The target was a peptidase C-terminal archaeal/bacterial domain-containing protein from Myxococcota, possibly a single domain of it: MAVTYTRSSGGGSSGGGRATSATFSGSLAAGTAASHGPLAVVPGTRFELGMTGSGDPDLYLRFGAAPTAALYDCRPYKDGAAETCSLTVPAGQTQAFIAVNGYTTSTYQLNASYTTP

The starting antibody Fv, numbered sequentially along each chain, was: VH: EVQLQESGPSLVKPSQTLSLTCSVTGDSVSLNEWSWIRKFPGNKLEYMGYIFPSGTTLYHPSLKSRISITRDTSKNQYYLQLNSVTTEDTATYYCARLKGSYWGQGTSVTVSS VL: DIVLTQSPATLSVTPGDSVSLSCRASQSVDDQLHWYQQKSHESPRLLIKYTSELESGIPSRFSGSGSGTDFTLSINSVETEDFGMYFCQQSRSPLYTFGGGTKLEIK

The predicted pose of the binder on its target:
């Protein structure tokens, strides 16, 4: 399993914090998983996360703790690799945790856009 | 192609345990999430629960005390056990893969003395 | 526990009519709302996934729209094979839930 990480920051912020982005990538054998983050986030701001790739990776997002099969804030759960989460960071939450599970041999790239303190 | 087939009794007496088998081909029961769903007389559909790749399960709160979903990866099957059935458990039971919407044909189960 | 409320409960139409079926969620399901058709003695058949994505093999007269809590399944020019039950289903939050269904019947 291979993962990479790249972060860049955007301009302009309001409501406390600054706009930023992060990217991750990975390769998964069937039945394996990878974790990314946590990312520092600001409660009440928007969090946008997109995944692309090959095979059938499955995206999980959870604020405050690592996601599980039953506990997540977003799991698009589509066939194939193209999946998106778009939501507001819950009150009191300052960390975003990302997981990707491989149902088949998969590759993926994650792009997150969010507000960091 | 993913295919699912339910099997088990069509008649169960009240207070007994309903046991159903789902046989899966074209996919592994260990690599996806697998569910049991039922349709009551009157056409209401209800997810009963799922089994996850880890073997962890999640159940409908109203069934939590009497339901068990298990699997046998060597047979590529997963199972439903519903204890202490009443006539209100009379329904058509489906097994289904959660992702991609693959369903078995359904098996009709009547709970009657 | 996300409750899906479908309306109307029964919709009587003549073949060739265009119809809309409503599904309302008790809380936002984002775009994770799906539509199934079930005819007598058949398993449910997925029609629309993720609000508006037509499932492979489903006629283009079916379409879906909406977001958040309010969703619509539309059938443009109902055909005789379209009569049966229609269910919405959310996958935003476990346990997934179905709506109570709309029966589409011939007038």
């Amino acid at each position: 399993m291979a993962v990479t990480y790249t972060r860049s920051s955007g301009g302009g912020s309001s409501g406390g914090g600054r706009a930023t982005s992060a990217t991750f990538s990975g390769s998964l054998a069937a039945g394996t998983a990878a974790s990314h983050g946590p990312l520092a986030v600001v409660p009440g701001t928007r969090f946008e996360l997109g995944m692309t790739g090959s095979g059938d990776p499955d995206l999980y997002l959870r604020f405050g703790a690592a996601p599980t099969a039953a506990l997540y804030d977003c799991r698009p759960y589509k066939d194939g690799a193209a999946e998106t989460c778009s939501l507001t960071v819950p009150a009191g939450q300052t960390q975003a945790f990302i997981a990707v599970n491989g149902y088949t041999t998969s590759t993926y790239q994650l792009n997150a856009s969010y507000t960091t303190p | 192609e993913v295919q699912l087939q339910e099997s088990g009794p069509s008649l169960v007496k009240p207070s007994q345990t309903l046991s159903l088998t789902c046989s899966v081909t074209g996919d592994s029961v260990s690599l996806n999430e697998w569910s049991w769903i039922r349709k009551f007389p009157g056409n209401k559909l209800e997810y009963m629960g799922y089994i996850f790749p880890s073997g962890t399960t999640l159940y409908h709160p109203s069934l939590k005390s009497r339901i068990s979903i298990t699997r046998d990866t060597s047979k590529n099957q997963y199972y439903l056990q519903l204890n202490s059935v009443t006539t209100e458990d009379t329904a058509t039971y489906y097994c289904a893969r959660l992702k991609g919407s693959y369903w078995g044909q359904g098996t009709s189960v009547t709970v009657s003395s | 526990d996300i409750v899906l409320t479908q309306s109307p409960a029964t919709l009587s139409v003549t073949p060739g009519d265009s119809v809309s079926l409503s599904c309302r969620a008790s809380q936002s399901v984002d775009d994770q709302l799906h539509w199934y058709q079930q005819k007598s003695h058949e398993s449910p058949r997925l029609l629309i996934k993720y609000t508006s994505e037509l499932e492979s093999g489903i006629p283009s007269r079916f379409s879906g729209s909406g977001s958040g809590t309010d969703f619509t399944l539309s059938i443009n020019s109902v055909e005789t094979e379209d009569f049966g039950m229609y269910f919405c289903q959310q996958s935003r939050s476990p346990l997934y839930t179905f709506g109570g269904g709309t029966k589409l019947e011939i007038k």

All structures and binding outcomes described here were computed, and none was measured.

## Trial 1

VH p.Leu98Asp + VL p.Pro94Ala scored far below the starting design, which remained the incumbent. VH Leu98, in CDR-H3, had rested against target Tyr77, and VL Pro94, in CDR-L3, against target Tyr72. The variant could not be placed reliably on the target, so its contacts were unknown. Aspartate is a poor substitute for a nonpolar side chain beside an aromatic ring, but this trial alone could not assign the blame.

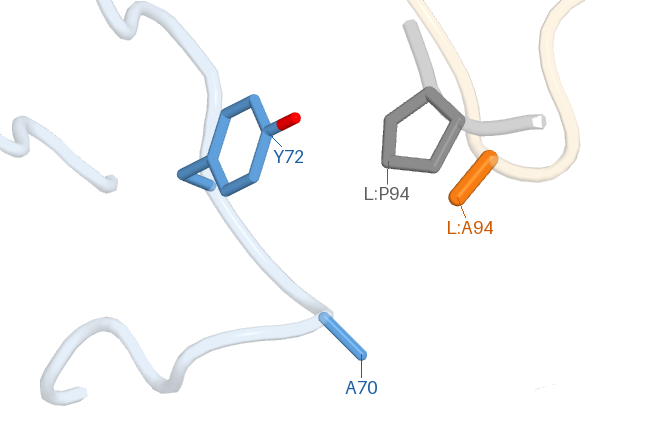
VL p.Pro94Ala near target Ala70 and Tyr72, with the old side chain gray, the new one orange and target residues blue. The close-ups each come from a single predicted structure, whose polar contacts are dashed; the description keeps to bonds found in a majority of the models.

## Trial 2

VH p.Leu98Trp + VL p.Pro94Ala was predicted to stabilize the complex and became the incumbent. VH Trp98 kept the contact with target Tyr77, whereas VL Ala94 only grazed target Ala70 and Tyr72. VH Glu33 lost its hydrogen bonds to target Tyr77 and Tyr103.

This variant differed from the previous one only at VH position 98, so tryptophan was clearly preferred to aspartate there, probably because its broad ring suits a tyrosine neighbor. The gain over the starting design still belonged to both mutations together.

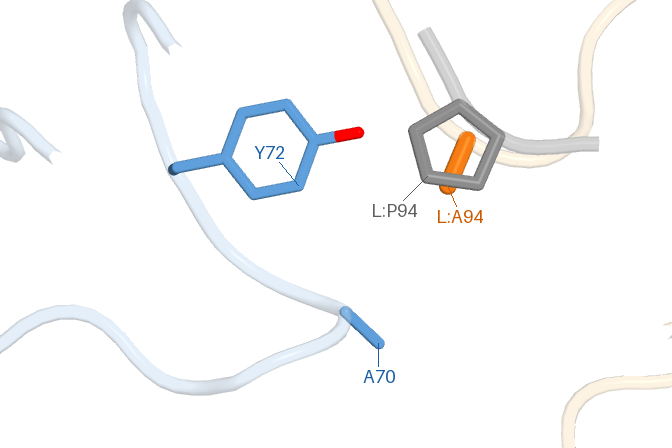
VL p.Pro94Ala beside target Ala70 and Tyr72.

## Trial 3

The CDR-H1 pair VH p.Ser30Thr + VH p.Asn32Gly scored above the incumbent and replaced it. Neither serine nor threonine at VH position 30 touched the target consistently. VH Asn32 had hydrogen-bonded to target Tyr77 and leaned on Tyr103, both of which the glycine merely brushed.

The gains appeared in CDR-H3. VH Arg97 formed a hydrogen bond to target Tyr103, and VH Lys99 added a salt bridge to target Asp58 and contact with Tyr103. A change in CDR-H1 may have let the neighboring loop settle more favorably.

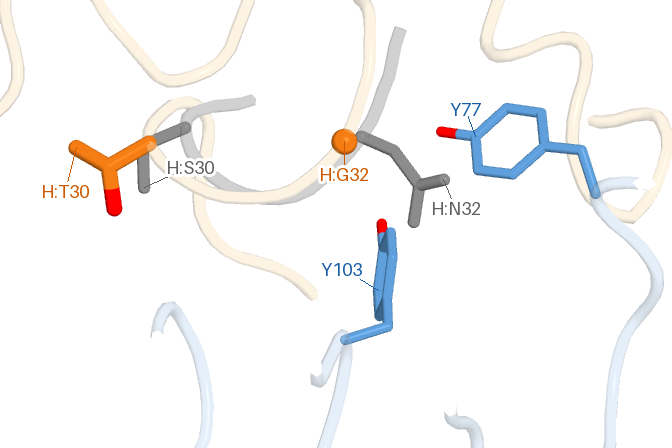
VH p.Ser30Thr + VH p.Asn32Gly, shown with target Tyr77 and Tyr103.

## Trial 4

With VL p.Tyr50Ile + VL p.Arg92Ser, the design fell far below the incumbent. VL Tyr50, in CDR-L2, had hydrogen-bonded to the backbone of target Pro76 and Tyr77 while lying against Lys78. Isoleucine touched Tyr77 and Lys78 but had no hydroxyl to offer. In CDR-L3, VL Arg92 had contacted target Asp73 and bonded to its backbone, whereas serine only skimmed Tyr72.

A new salt bridge from VL Lys49 to target Asp79 did not compensate. The hydrogen bonds to the target's loop backbone appeared to be valuable.

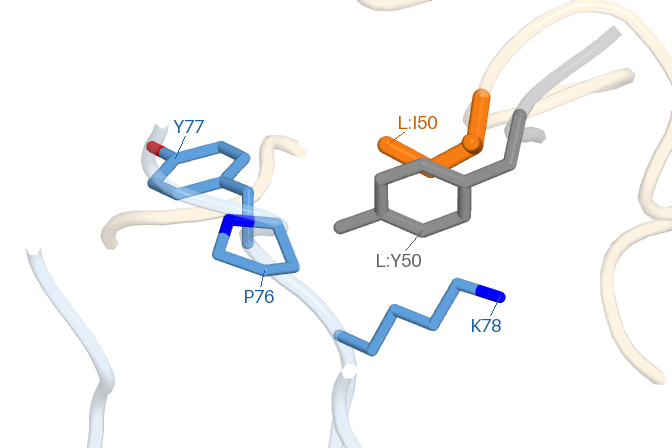
VL p.Tyr50Ile beside target Pro76, Tyr77 and Lys78.

## Trial 5

VH p.Glu33Phe + VL p.Tyr50Phe was predicted to destabilize the complex greatly, and no trustworthy binding mode emerged. VH Glu33, in CDR-H1, had formed a salt bridge with target Arg75 and touched Tyr77. Phenylalanine removed that charge, and at VL position 50 it removed the hydroxyl available to the target backbone. Either loss of polar chemistry could have been responsible.

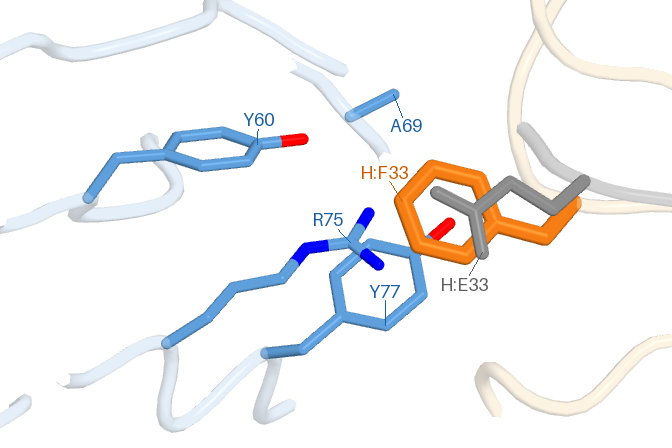
VH p.Glu33Phe laid onto the earlier design's pose, with target Tyr60, Ala69, Arg75 and Tyr77.

## Trial 6

VH p.Lys99Asn + VL p.Gln32Asp scored far below the incumbent, with the variant's position on the target left uncertain. VH Lys99 had bridged to target Asp56 and Asp58 while lying along Tyr77, Asp79 and Tyr103. Asparagine has neither the reach nor the positive charge for that acidic site. VL Gln32, in CDR-L1, had only lightly touched target Arg75 and Pro76, so the lysine was the likelier loss, although it was not tested alone.

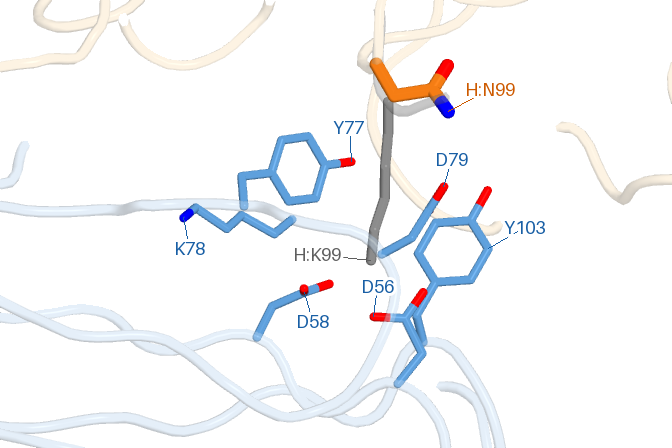
VH p.Lys99Asn laid onto the earlier design's pose, with target Asp56, Asp58, Tyr77, Lys78, Asp79 and Tyr103.

## Trial 7

VH p.Gly32Asp + VL p.Ser93Lys scored about level with the incumbent, which was retained. VH Asp32 gained a hydrogen bond to target Tyr77, but VH Asp27 and Arg97 lost theirs to target Tyr103, and VH Phe52 left target Ala70. VL Lys93, like the serine before it, hardly reached target Tyr72. The gains and losses may simply have canceled.

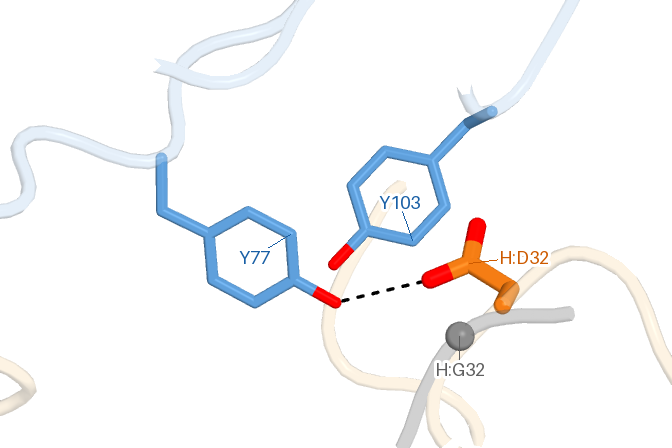
VH p.Gly32Asp with target Tyr77 and Tyr103.

## Trial 8

The adjacent mutations VL p.Arg92Asn + VL p.Ser93Ala were predicted to destabilize the complex. VL Asn92 gave up the arginine's hold on target Asp73 and only brushed Tyr72, while VL position 93 stayed marginal. VH Lys99 also lost contact with target Tyr103. As in trial 4, a shorter residue at VL position 92 failed to reach Asp73, suggesting that arginine's length and hydrogen-bond donors mattered.

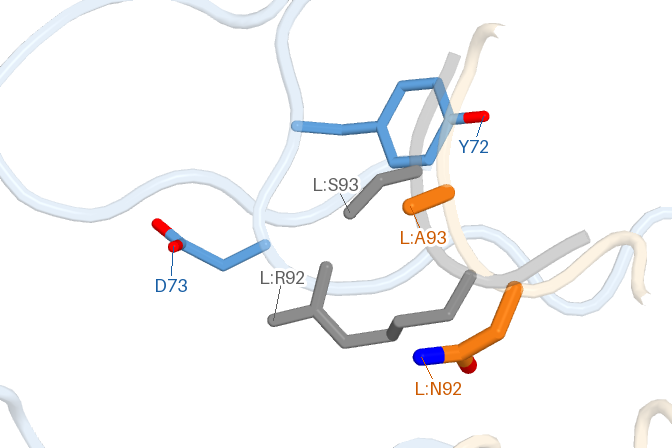
VL p.Arg92Asn + VL p.Ser93Ala near target Tyr72 and Asp73.

## Trial 9

VH p.Gly100Lys + VL p.Ser91Glu scored above the incumbent, and both mutations were carried forward. In CDR-H3, VH Gly100 had scarcely touched target Asp79, whereas lysine lay against it and formed a salt bridge. In CDR-L3, VL Ser91 had grazed target Tyr72. Glutamate instead contacted Tyr77 and bonded to Arg75 through its own backbone.

VH Glu33 traded its salt bridge with target Arg75 for hydrogen bonds to Tyr77 and Tyr103, and VH Asp27 and Phe52 lost contacts with target Tyr103 and Ala70, respectively. Both mutations gave a marginal position real partners, so either could have driven the gain.

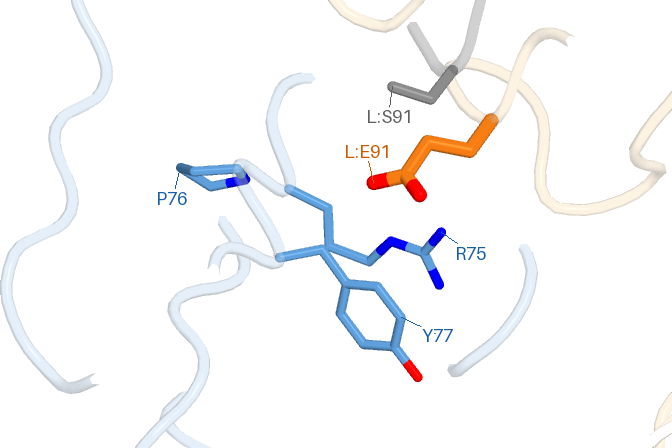
VL p.Ser91Glu with target Arg75, Pro76 and Tyr77.

## Trial 10

For VH p.Gly32Asn + VL p.Ser93Arg, the prediction was a large destabilization. The restored VH Asn32 made fuller contact with target Tyr103 than glycine had, while VL Arg93 only skirted target Tyr72 and Asp73.

Next door, VH Glu33 lost its hydrogen bonds to target Tyr77 and Tyr103. It regained the Arg75 salt bridge and bonded to Tyr60, but also came close to the like-charged Asp58. VH Phe52 left target Tyr77. This rearrangement plausibly cost more than the asparagine contact supplied.

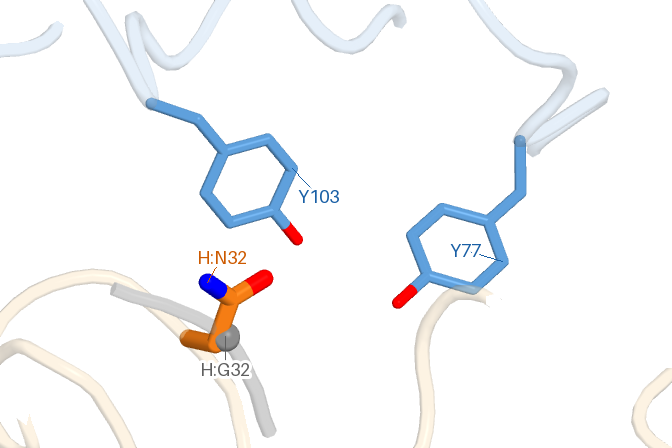
VH p.Gly32Asn with target Tyr77 and Tyr103, the old binder laid onto the new pose.

## Trial 11

VH p.Gly32Asn + VH p.Pro53Val scored far below the incumbent and yielded no dependable model of the complex. VH Pro53, in CDR-H2, had rested on target Tyr103, which VH Gly32 also brushed. Both mutations therefore altered the surroundings of the same tyrosine, and valine may also have loosened a loop that proline had constrained.

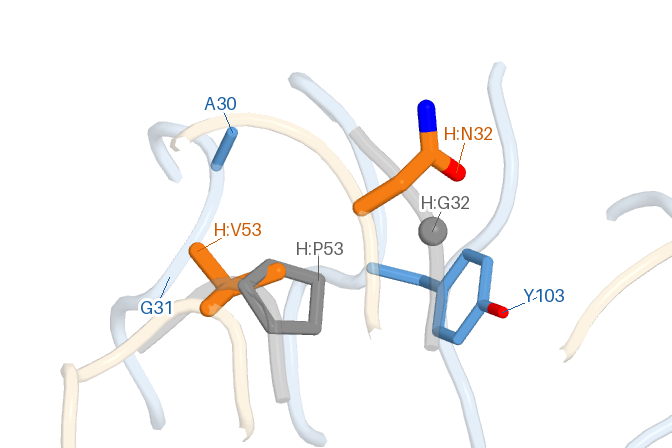
VH p.Gly32Asn + VH p.Pro53Val laid onto the earlier design's pose, with target Ala30, Gly31 and Tyr103.

## Trial 12

VL p.Glu53Thr + VL p.Ser93Arg was predicted to destabilize the complex strongly. VL Glu53, in CDR-L2, had formed a salt bridge with target Lys78, and the short, neutral threonine found no lasting partner. VL Arg93 did gain a hydrogen bond to the backbone of target Tyr72.

Around target Tyr103, VH Asp27 and Leu31 gained contacts while VH Glu33 lost its own and returned to target Arg75. VH Phe52 again left target Tyr77. The new contacts apparently could not offset these losses.

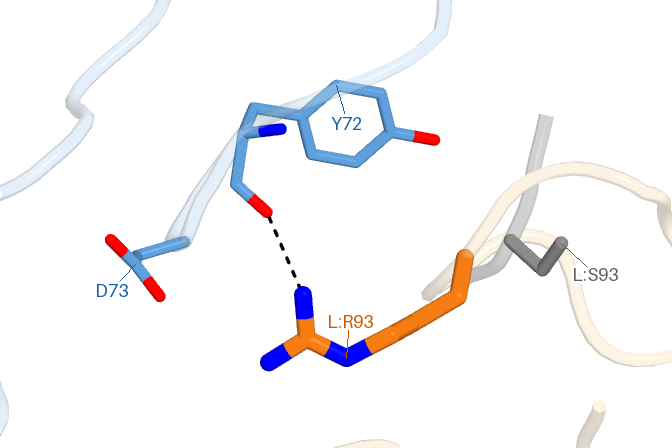
VL p.Ser93Arg beside target Tyr72 and Asp73.

## Trial 13

VH p.Leu58Ser + VL p.Asp31Thr came out far below the incumbent. VH Leu58, in CDR-H2, had covered target Ala69, and VL Asp31, in CDR-L1, had formed a salt bridge with target Lys78. Neither replacement kept a stable contact. VH Glu33, Phe52 and Ser54 also drew away from target Tyr103, Tyr77 and Gly31, respectively. A nonpolar contact and a charge pair were removed together, so their costs could not be separated.

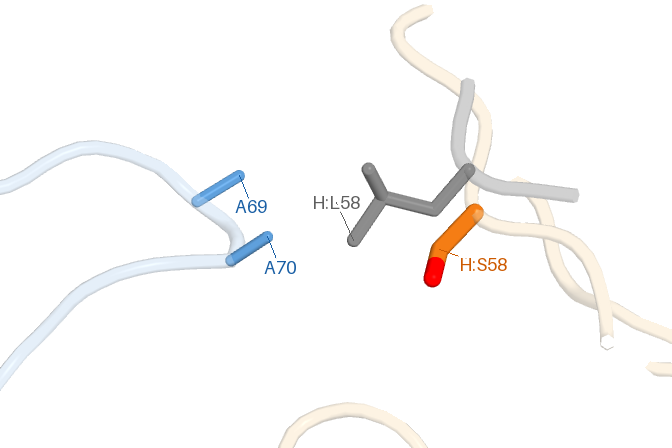
VH p.Leu58Ser near target Ala69 and Ala70.

## Trial 14

VH p.Thr56Ser + VL p.Glu53Thr scored below the incumbent. In CDR-H2, serine lost the faint contact of VH Thr56 with target Ala69, and VL Thr53 again forfeited the salt bridge to target Lys78. The VH contacts lost in trial 13 disappeared here too.

New salt bridges linked VH Glu33 and VL Glu91 to target Arg75, and VL Lys49 to target Asp79, without rescuing the design. Charge pairs in different places were evidently not interchangeable.

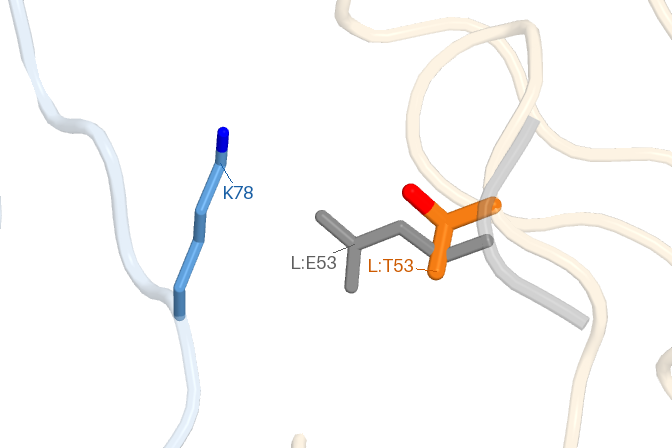
VL p.Glu53Thr with target Lys78.

## Trial 15

A large destabilization was predicted for VH p.Gly32Asn + VH p.Thr56Ser, whose placement on the target was unreliable. The original residues had only grazed target Tyr103 and Ala69, respectively, so direct contacts did not explain the result. Each return to VH Asn32 had now fared badly, though always alongside another mutation.

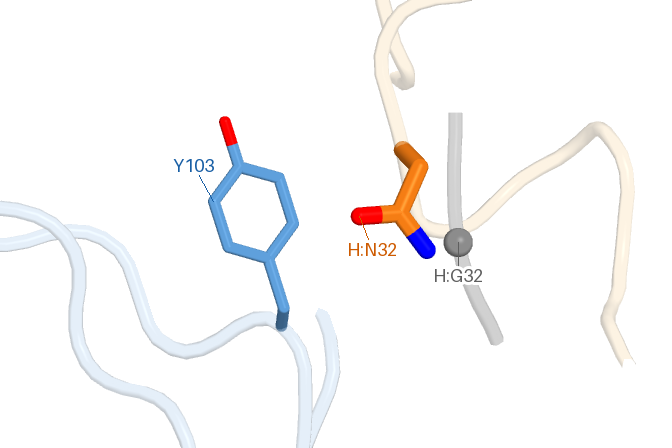
VH p.Gly32Asn near target Tyr103.

## Trial 16

The CDR-H2 pair VH p.Pro53Ser + VH p.Leu58Asp scored far below the incumbent and gave no convincing pose. Polar residues replaced the nonpolar surfaces that had met target Tyr103 and Ala69. An alanine methyl group offers nothing to a carboxylate, and serine lacks proline's rigidity, so both mutations were plausible causes.

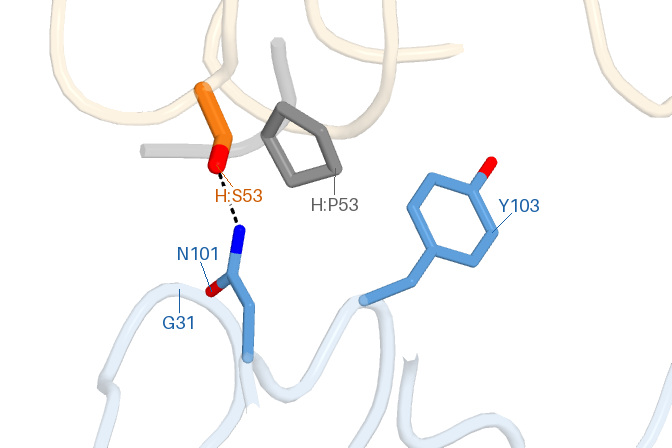
VH p.Pro53Ser with target Gly31, Asn101 and Tyr103.

## Trial 17

VH p.Gly32Ser + VH p.Leu58Tyr was predicted to destabilize the complex severely, leaving the binding mode unresolved. Serine added a side chain where glycine had brushed target Tyr103, although aspartate had been tolerated there in trial 7. Tyrosine may have been too bulky for the leucine's place against target Ala69. With serine and aspartate also in losing variants, VH position 58 seemed to favor a medium-sized aliphatic residue.

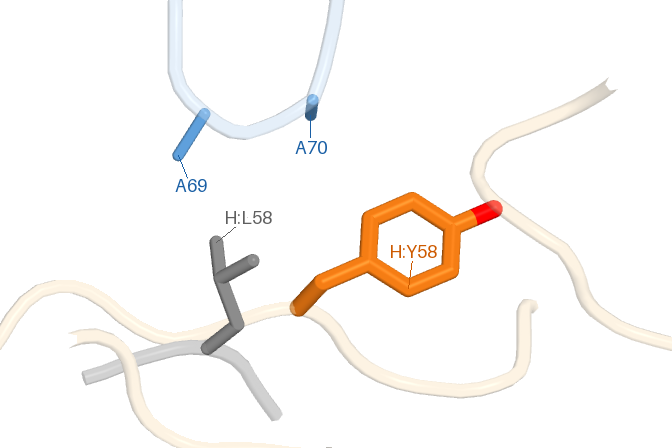
VH p.Leu58Tyr near target Ala69 and Ala70.

## Trial 18

VH p.Lys100Ile + VL p.Arg92Ser scored far below the incumbent, and the variant could not be positioned with confidence. Isoleucine could not reproduce the salt bridge from VH Lys100 to target Asp79. VL Arg92 had bonded to target Tyr72 through its own backbone and had also reached the backbone of Asp73, which serine was probably too short to do. Both mutations removed positive charge near a target aspartate.

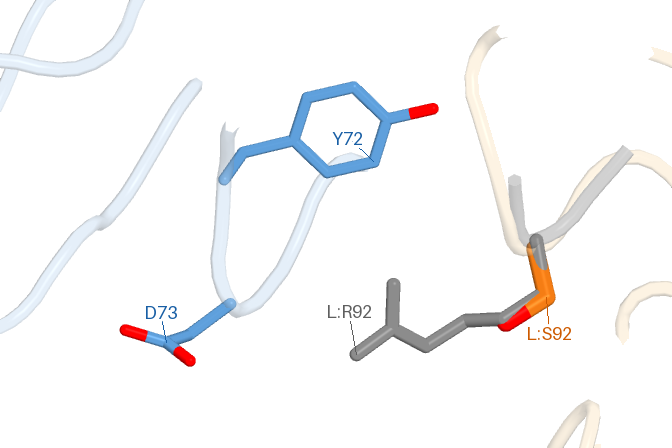
VL p.Arg92Ser laid onto the earlier design's pose, with target Tyr72 and Asp73.

## The resulting design

The best design was the incumbent from trial 9, carrying VH p.Ser30Thr + VH p.Asn32Gly + VH p.Leu98Trp + VH p.Gly100Lys + VL p.Ser91Glu + VL p.Pro94Ala. It scored far above the starting design, and its interface was modelled with confidence.

Its sequence was: VH: EVQLQESGPSLVKPSQTLSLTCSVTGDSVTLGEWSWIRKFPGNKLEYMGYIFPSGTTLYHPSLKSRISITRDTSKNQYYLQLNSVTTEDTATYYCARWKKSYWGQGTSVTVSS VL: DIVLTQSPATLSVTPGDSVSLSCRASQSVDDQLHWYQQKSHESPRLLIKYTSELESGIPSRFSGSGSGTDFTLSINSVETEDFGMYFCQQERSALYTFGGGTKLEIK

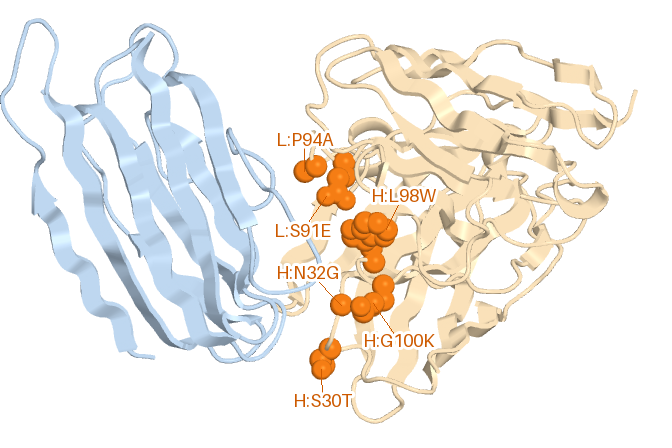
The whole final complex, with the target pale blue, the binder pale orange and side chains that differ from the start as orange spheres.

The predictions favored a binder that surrounded target Tyr77 and Tyr103 with rings and hydrogen-bonding groups. VH Trp98 and Phe52 lay against Tyr77, VH Pro53 met Tyr103, and VH Glu33 bonded to both. Nearby, VH Leu58 supplied a nonpolar cover for target Ala69.

They also favored matched charges, with VH Lys99 facing target Asp56 and Asp58, VH Lys100 facing target Asp79, and VL Asp31 and Glu53 facing target Lys78. The target backbone from Tyr72 to Tyr77 was best served by hydrogen-bonding side chains, namely VL Gln32, Tyr50 and Arg92, with VL Glu91 and Tyr96 engaging target Arg75.

The clearest thing to avoid was aspartate at VH position 98. Less certainly, because the mutations came in pairs, the predictions disfavored neutralizing the matched charges, shortening VL Arg92, removing the hydroxyl of VL Tyr50, replacing VH Pro53 or Leu58, and introducing VH Asn32 or VL Arg93.